# Editing a minibinder against tetratricopeptide repeat protein 26

The target was tetratricopeptide repeat protein 26 from Lepisosteidae.

Target sequence: MNQKARLAWELYLKMETSSESFSLLQLIANDCYKMGQFYYSAKAFDVLERLDPSPEYWEGKRGACVGIFQLILAGREPRETLREVLPLLRNTGNPQVEYIIRALRKWAKDNRVSL

Starting binder: NESDREALREFREFFRDKDGLFEFVLRRVDRESRRRLKRQIIIAKFLIEMYEEAIEEDDEDFEELRERFRPVISRVIKLVEELLEVLLEIIDSQ

In silico complex, binder last:
Amino acid sequence: MNQKARLAWELYLKMETSSESFSLLQLIANDCYKMGQFYYSAKAFDVLERLDPSPEYWEGKRGACVGIFQLILAGREPRETLREVLPLLRNTGNPQVEYIIRALRKWAKDNRVSL
Amino acid sequence: NESDREALREFREFFRDKDGLFEFVLRRVDRESRRRLKRQIIIAKFLIEMYEEAIEEDDEDFEELRERFRPVISRVIKLVEELLEVLLEIIDSQ
């Protein structure tokens, strides 16, 4: 590896912004959740869970996905959005997801939503 | 603002279809650095895509999102700029 490349990477690791990146993602995930922007909250928690498989991030993603479903039920979100919810839920190591996906698939079948 | 909007568009253009380039760069660093660099790339790509979508969307629901995160956008741009400088230096080392 070139010495300039090694130096650049080492300097980047010391920069405030390199240490802030994960915290910024946490901020976005939580603030979107509080605002009811559940789609972006779910996507942000999905990234957080992939980077750090913590029950906390699964719980946030689960809550955001439920929020998306509630918006669909209220007619404030297109039913087709459910197609994006399932991959986010499946991207987890938490066994709780099987109950949730079963419930969502049953609802989609009963309501003629293709998943 | 318009300057931030142009920067995000340029970042998205740079990151588009660059997965092979990122894998090339990741192979050039040690295992610990690879994990850290991959993490930074994943976060940067997400932030760019999210903010570009939020800026391009004219839905009323996205207006609140844009306003809420307006103070954060300059931090995102700085993060991506600094990461890009590192990525380009690693590429140029070959």
């Amino acid at each position: 590896m070139n010495q300039k490349a090694r130096l650049a990477w080492e300097l980047y690791l010391k920069m405030e912004t390199s240490s802030e990146s994960f915290s910024l993602l946490q901020l976005i995930a939580n603030d979107c959740y509080k605002m009811g922007q559940f789609y972006y909250s779910a996507k942000a928690f999905d990234v957080l869970e992939r980077l750090d498989p913590s029950p906390e991030y699964w719980e946030g993603k689960r809550g955001a996905c439920v929020g998306i479903f509630q918006l669909i039920l209220a007619g404030r979100e297109p039913r087709e959005t459910l197609r994006e919810v399932l991959p986010l839920l499946r991207n987890t190591g938490n066994p709780q997801v099987e109950y949730i996906i079963r419930a969502l698939r049953k609802w989609a079948k009963d309501n003629r939503v293709s998943l | 603002n318009e300057s931030d909007r142009e920067a995000l568009r340029e970042f998205r253009e740079f990151f588009r279809d660059k997965d092979g380039l990122f894998e090339f760069v990741l192979r050039r660093v040690d295992r610990e650095s690879r994990r850290r660099l991959k993490r930074q790339i994943i976060i940067a790509k997400f932030l760019i895509e999210m903010y570009e979508e939020a800026i391009e969307e004219d839905d009323e629901d996205f207006e609140e999102l844009r306003e809420r995160f307006r103070p954060v956008i300059s931090r995102v741009i700085k993060l991506v700029e600094e990461l890009l400088e590192v990525l380009l230096e690693i590429i140029d080392s070959q």

All structures and outcomes described here were predicted by computation, and none was measured in an experiment.

## 1. S33V+R68A

The predicted effect of S33V+R68A on binding, judged against the starting design, was a large reduction. Binder S33, on helix 2, had hydrogen-bonded to target W9, while binder R68, on helix 3, had formed a salt bridge with target D31 and rested against M35. Valine has no hydroxyl and alanine no charge, so neither could keep those polar contacts. The variant could not be placed reliably on the target, and the starting design remained the current lead.

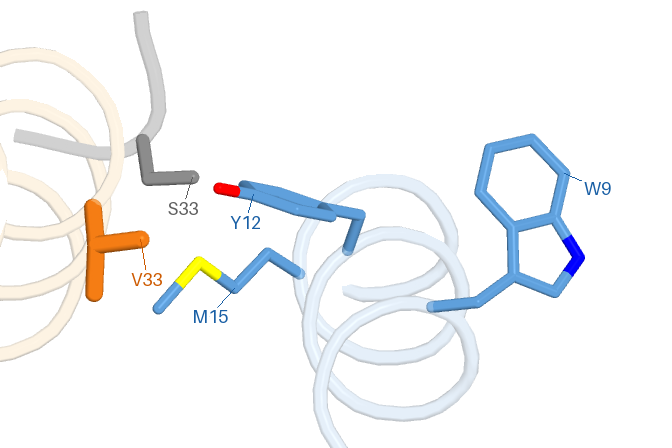
Binder edit S33V near target W9, Y12 and M15, with the old side chain gray, the new one orange and target residues blue. Each close-up shows one of several predicted models, with close polar atoms joined by dashes; some don't hold up in repeat predictions, and the text doesn't count them.

## 2. A54L+V72A

The binder bearing A54L+V72A was predicted to stick to the target better than the current lead, and replaced it. On helix 2, binder A54 had grazed target Y40, and L54 found no steady partner. On helix 3, shrinking binder V72 nearly removed its contact with target L24. The gains came elsewhere: binder L47, L65 and F69 reached target L24, Q37 and L27, respectively, although binder Q40 lost a hydrogen bond to the target S18 backbone. Perhaps the helices settled differently, but neither edit was tested alone.

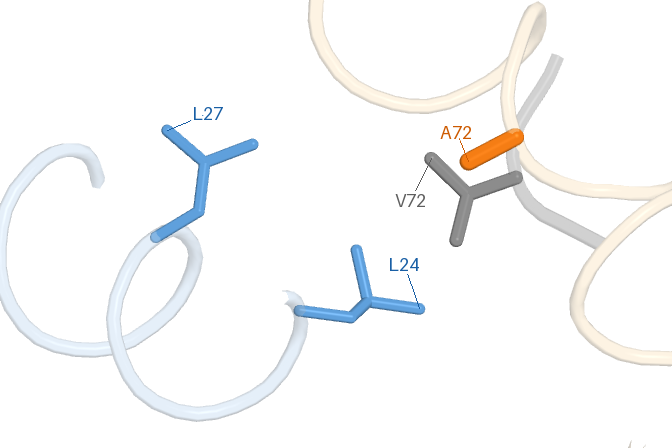
Binder edit V72A beside target L24 and L27.

## 3. I43Y+L79Y

The next variant, I43Y+L79Y, was computed to be strongly unfavorable for binding. Binder I43, on helix 2, had nestled among target S21, F22 and L51, and binder L79, on helix 3, had also met S21. Two bulky tyrosines may have overcrowded this patch, though there was no dependable bound structure to confirm it.

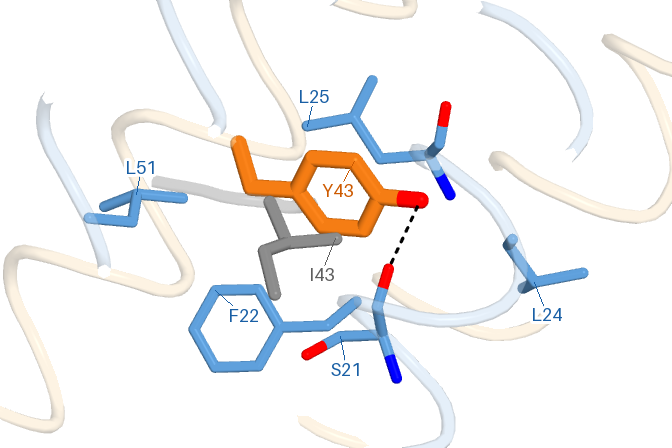
Binder edit I43Y among target S21, F22, L24, L25 and L51.

## 4. R68Q+L79W

In silico, R68Q+L79W lowered affinity sharply relative to the current lead. Binder W79 kept the leucine's contact with target S21 and added T17. The shorter, neutral Q68, however, only brushed target D31 and M35, and the salt bridge was gone. Losing that charge pair was a plausible cause, although the tryptophan's bulk could also have contributed.

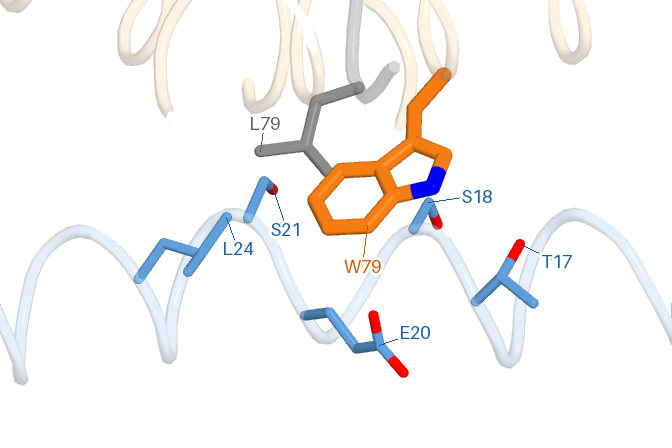
Binder edit L79W near target T17, E20 and S21, with the old binder laid onto the new pose.

## 5. L65F+V76I

The helix 3 pair L65F+V76I was worth a look because it impaired predicted binding. Binder F65 retained the leucine's contacts with target M35, Q37 and Y40 and added C32, while binder I76 pressed on target L24, which valine had hardly reached. Among other shifts, binder L47 left target L24 and binder F69 left target L27. The local gains did not explain the decline; the larger side chains may have disturbed their neighbors' fit.

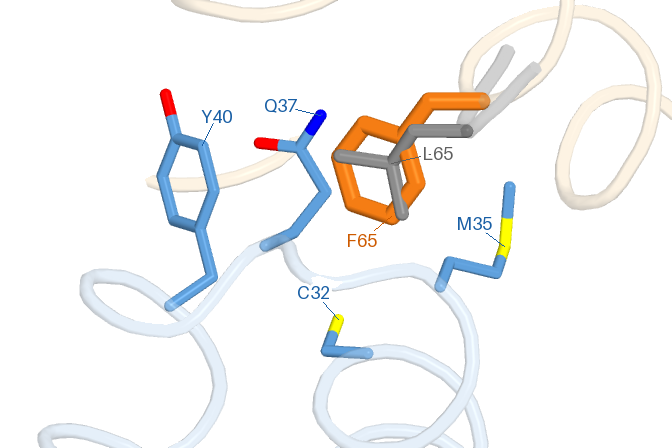
Binder edit L65F with target C32, M35, Q37 and Y40.

## 6. Q40M

With Q40M in place, the current lead was still predicted to be the better binder. Binder Q40, on helix 2, had touched target M15 and hydrogen-bonded to S21. Methionine lay against target S18 and S21 but did not replace that bond. As a single edit, this suggested that the serine-lined patch suited a polar amide better than a nonpolar chain of similar length.

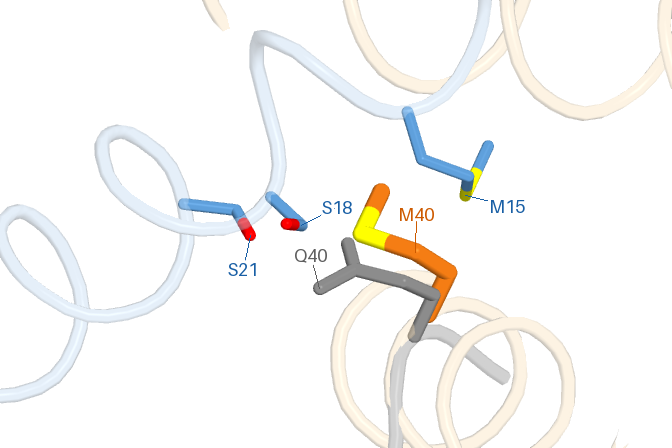
Binder edit Q40M near target M15, S18 and S21.

## 7. F69P

Judged against the current lead, the modelled effect of F69P was a reduction in binding. The ring of binder F69 had covered target L27, I28 and C32, whereas proline reached only M35. The binder shifted, gaining some contacts but losing others, including that between its F62 and target Y40. Proline offers little surface and lacks the backbone NH that a helix uses for hydrogen bonding, so both lost packing and a strained helix 3 were possible causes.

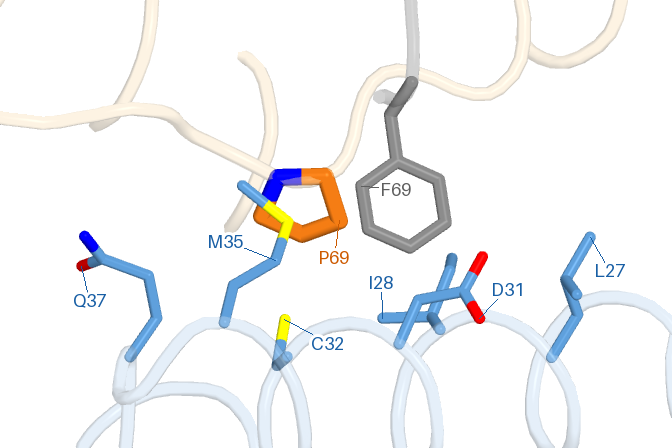
Binder edit F69P near target L27, I28, C32 and M35.

## 8. R39I

The binder carrying R39I was expected to hold the target better than the current lead, and took its place. Binder R39, on helix 2, had leaned on target L51 and hydrogen-bonded to its backbone; isoleucine kept only the packing. The pose shifted, so that binder R36 hydrogen-bonded to target S18, binder I43 reached target L25, and binder L47 moved from target L24 to I28, while some other packing was lost. A compact hydrophobic side chain beside L51 apparently allowed a fit worth more than the old bond.

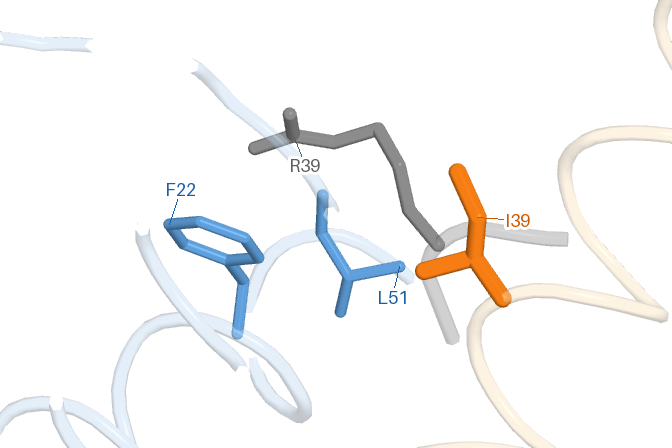
Binder edit R39I beside target F22 and L51.

## 9. I42L+F69E

For I42L+F69E, the predicted effect on binding was very unfavorable, and no trustworthy complex emerged. Binder I42 had contacted target L51, and binder F69 had sat on target I28. Exchanging isoleucine for leucine is usually mild, whereas glutamate would bring a negative charge onto a hydrophobic patch near acidic target D31. That made F69E the likelier culprit, though the pair could not prove it.

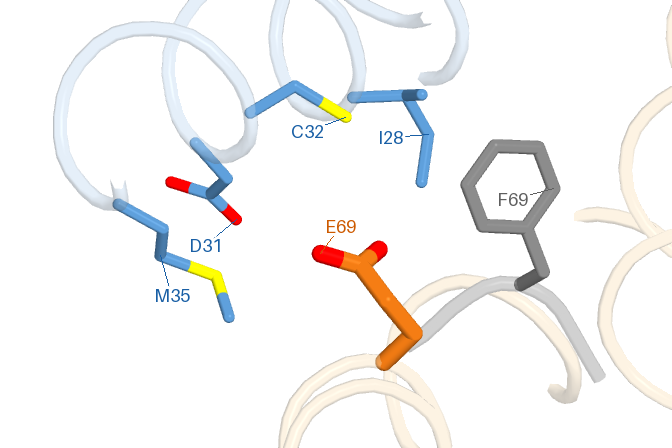
Binder edit F69E near target I28, D31, C32 and M35, with the variant laid onto the earlier design's pose.

## 10. L54R

By computation, L54R greatly lowered affinity for the target. Although binder L54 had no steady partner when first introduced, it rested on target Y40 in the current lead. With arginine there, the binding arrangement became uncertain. Leucine's nonpolar surface probably suited the tyrosine ring better than a long, charged side chain did.

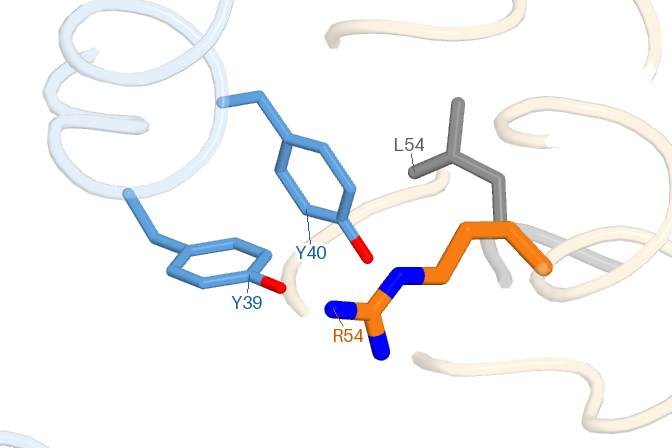
Binder edit L54R near target Y39 and Y40, with the variant laid onto the earlier design's pose.

## 11. L79F+I90E

L79F+I90E deserved attention because it improved predicted binding, and this variant became the current lead. Binder L79 had touched target E20 and S21; phenylalanine lay against T17 and E20. Farther along helix 3, binder I90 had packed against target L7 and L11, whereas glutamate formed a salt bridge with target K14. Binder E82 and L83 also reached target L13, and E82 hydrogen-bonded to target W9, while binder R36 lost its bond to target S18. The ring, the charge pair or both may have helped.

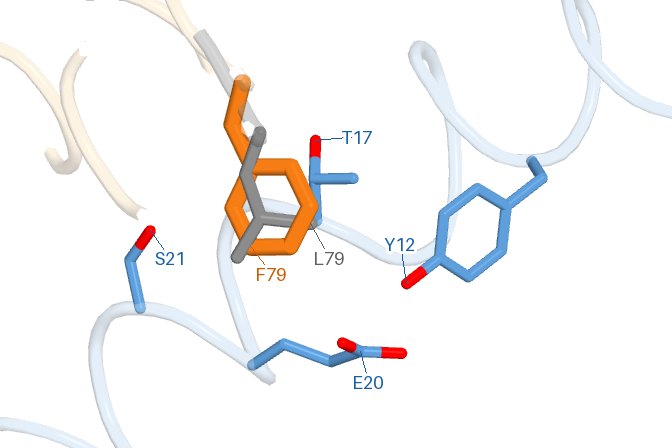
Binder edit L79F with target Y12, T17, E20 and S21.

## 12. F46M+E57W

With F46M+E57W, the prediction left the current lead as by far the better binder. Both edits lay on helix 2, where binder F46 had fitted among target L25, K43, A44 and V47, and binder E57 had only skimmed target Y40. The variant had no reliable placement. Flexible methionine may have filled the ring's site poorly, or tryptophan may have crowded the edge of the interface.

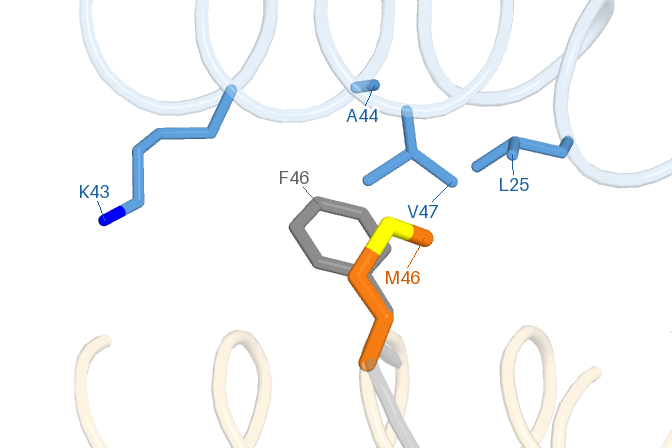
Binder edit F46M among target L25, K43, A44 and V47, with the variant laid onto the earlier design's pose.

## 13. E53Y+R68K

The computed effect of E53Y+R68K was a steep reduction in binding compared with the current lead. Binder E53 had hydrogen-bonded to target Y39, and binder R68 had paired with target D31. Lysine keeps the charge but lacks arginine's reach and forked tip, while tyrosine replaces a carboxylate with a large neutral ring. Either could have spoiled a polar contact, but the new structure was too uncertain to tell.

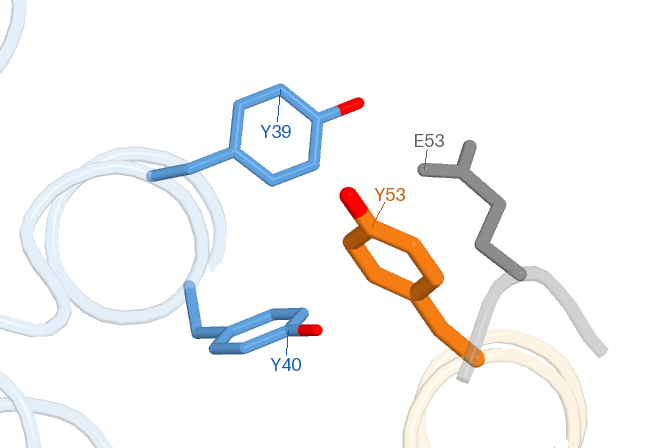
Binder edit E53Y beside target Y39 and Y40.

## 14. L54Q+E90R

The binder bearing L54Q+E90R was predicted to stick far worse than the current lead, with no convincing bound pose. Glutamine put a polar group where binder L54 had met target Y40, and arginine reversed the charge that binder E90 had offered target K14. Repulsion and poorer packing were both reasonable explanations, the second echoing L54R.

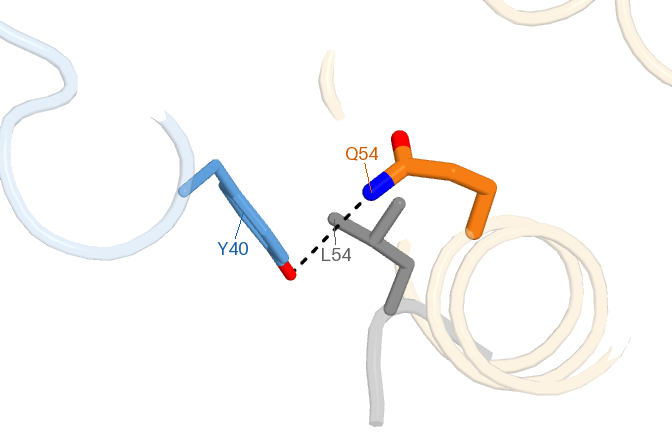
Binder edit L54Q beside target Y40.

## 15. R36E+F79L

The variant R36E+F79L was modelled as unfavorable for binding. Binder R36 had lain against target M15 and S18, hydrogen-bonding to the M15 backbone; glutamate bonded to S18 instead. The restored binder L79 kept the contacts with target T17 and E20 and added S21. Despite some gains elsewhere, binder Q40 lost its packing against target T17, S18 and S21, so either edit may have loosened that neighborhood.

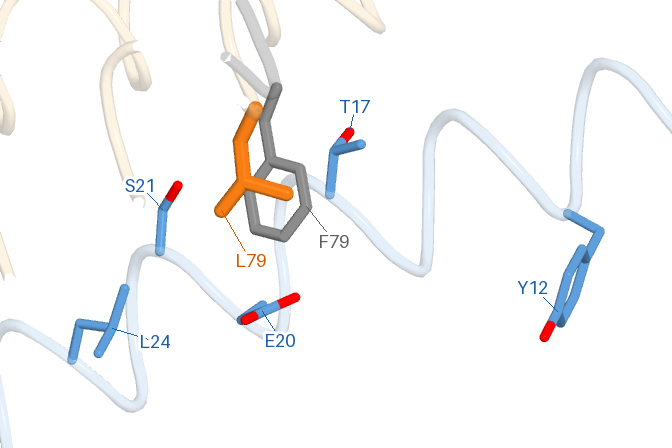
Binder edit F79L near target T17, E20 and S21.

## 16. I39H+F79I

In silico, I39H+F79I lowered affinity relative to the current lead. The more polar binder H39 still touched target L51, and binder I79 met target T17, E20 and S21. Binder Q40 again lost packing against target T17 and S18, along with its hydrogen bond to T17. Both variants that shrank F79 thus disturbed Q40, hinting that the ring supported this arrangement, though each carried a second edit.

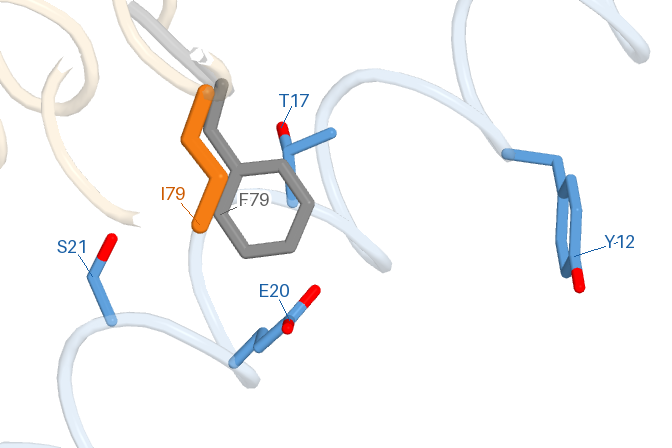
Binder edit F79I with target Y12, T17, E20 and S21.

## 17. F46L+E53R

F46L+E53R merited a look because it severely impaired predicted binding. Leucine offered less surface than binder F46 to target L25, K43, A44 and V47, and arginine could not accept a hydrogen bond from target Y39 as binder E53 could. With no credible complex to inspect, these explanations remained inferences, and their effects could not be separated.

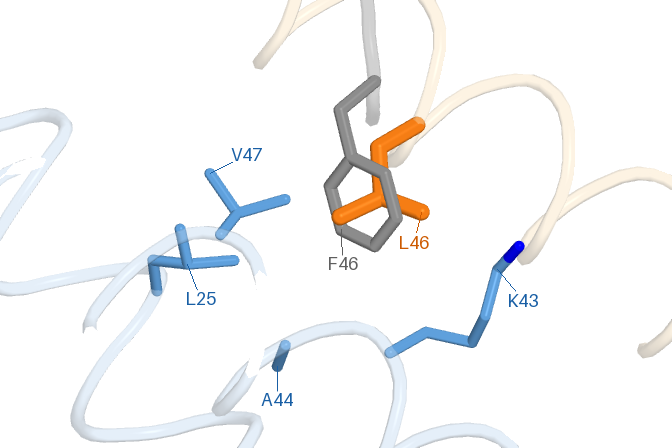
Binder edit F46L among target L25, K43, A44 and V47.

## 18. E57Y+E82W

When E57Y+E82W was tried, the current lead remained much the better binder in the prediction. Binder E57 had scarcely reached target Y40, but binder E82 had hydrogen-bonded to target W9 and rested on L13. Replacing that acceptor with a bulky indole seemed the more disruptive change. However, the variant's position on the target was unresolved, and the other variant with an aromatic at 57 had also fared badly.

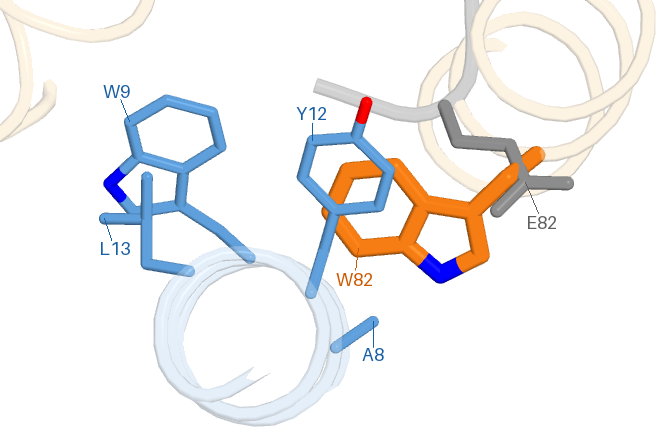
Binder edit E82W near target A8, W9, Y12 and L13.

## The final design and what the target wanted

The best design was variant 11, which carried R39I+A54L+V72A+L79F+I90E. It was predicted to bind far better than the start, with a confidently modelled interface.

Final binder: NESDREALREFREFFRDKDGLFEFVLRRVDRESRRRLKIQIIIAKFLIEMYEELIEEDDEDFEELRERFRPAISRVIKFVEELLEVLLEEIDSQ

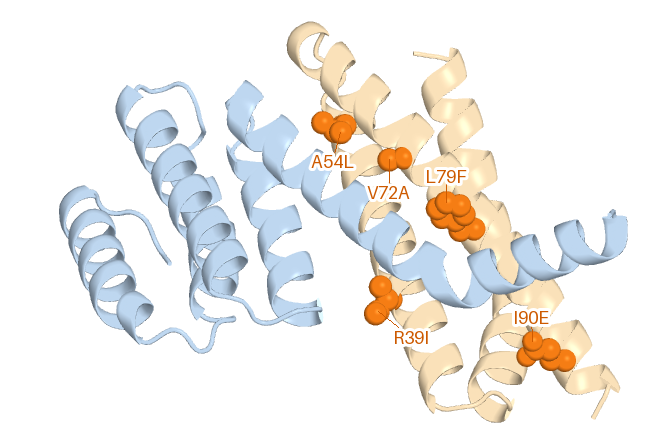
The whole final complex, with the target pale blue, the binder pale orange and side chains that differ from the start as orange spheres.

The predictions favored a hydrophobic center built from binder helices 2 and 3. Aliphatic binder I39, I42 and I43 gathered around target L51, and binder L54 and L65 met target Y40. Phenylalanine was favored at binder position 46, against target L25 and V47; at 69, against target I28 and C32; and at 79, against target T17 and E20.

Around that center, the favored design had matched polar partners. Binder Q40 hydrogen-bonded to target T17 and S21, binder E53 to target Y39, and binder E82 to target W9. Binder R68 and E90 formed salt bridges with target D31 and K14, respectively.

Single edits gave the clearest guidance for the binder: isoleucine over arginine at 39, glutamine over methionine at 40, leucine over arginine at 54, and phenylalanine over proline at 69. More tentatively, the paired edits argued against breaking the salt bridges, putting charge on hydrophobic patches, shrinking the contacting phenylalanines, or adding aromatic bulk at binder positions 43, 65 and 82.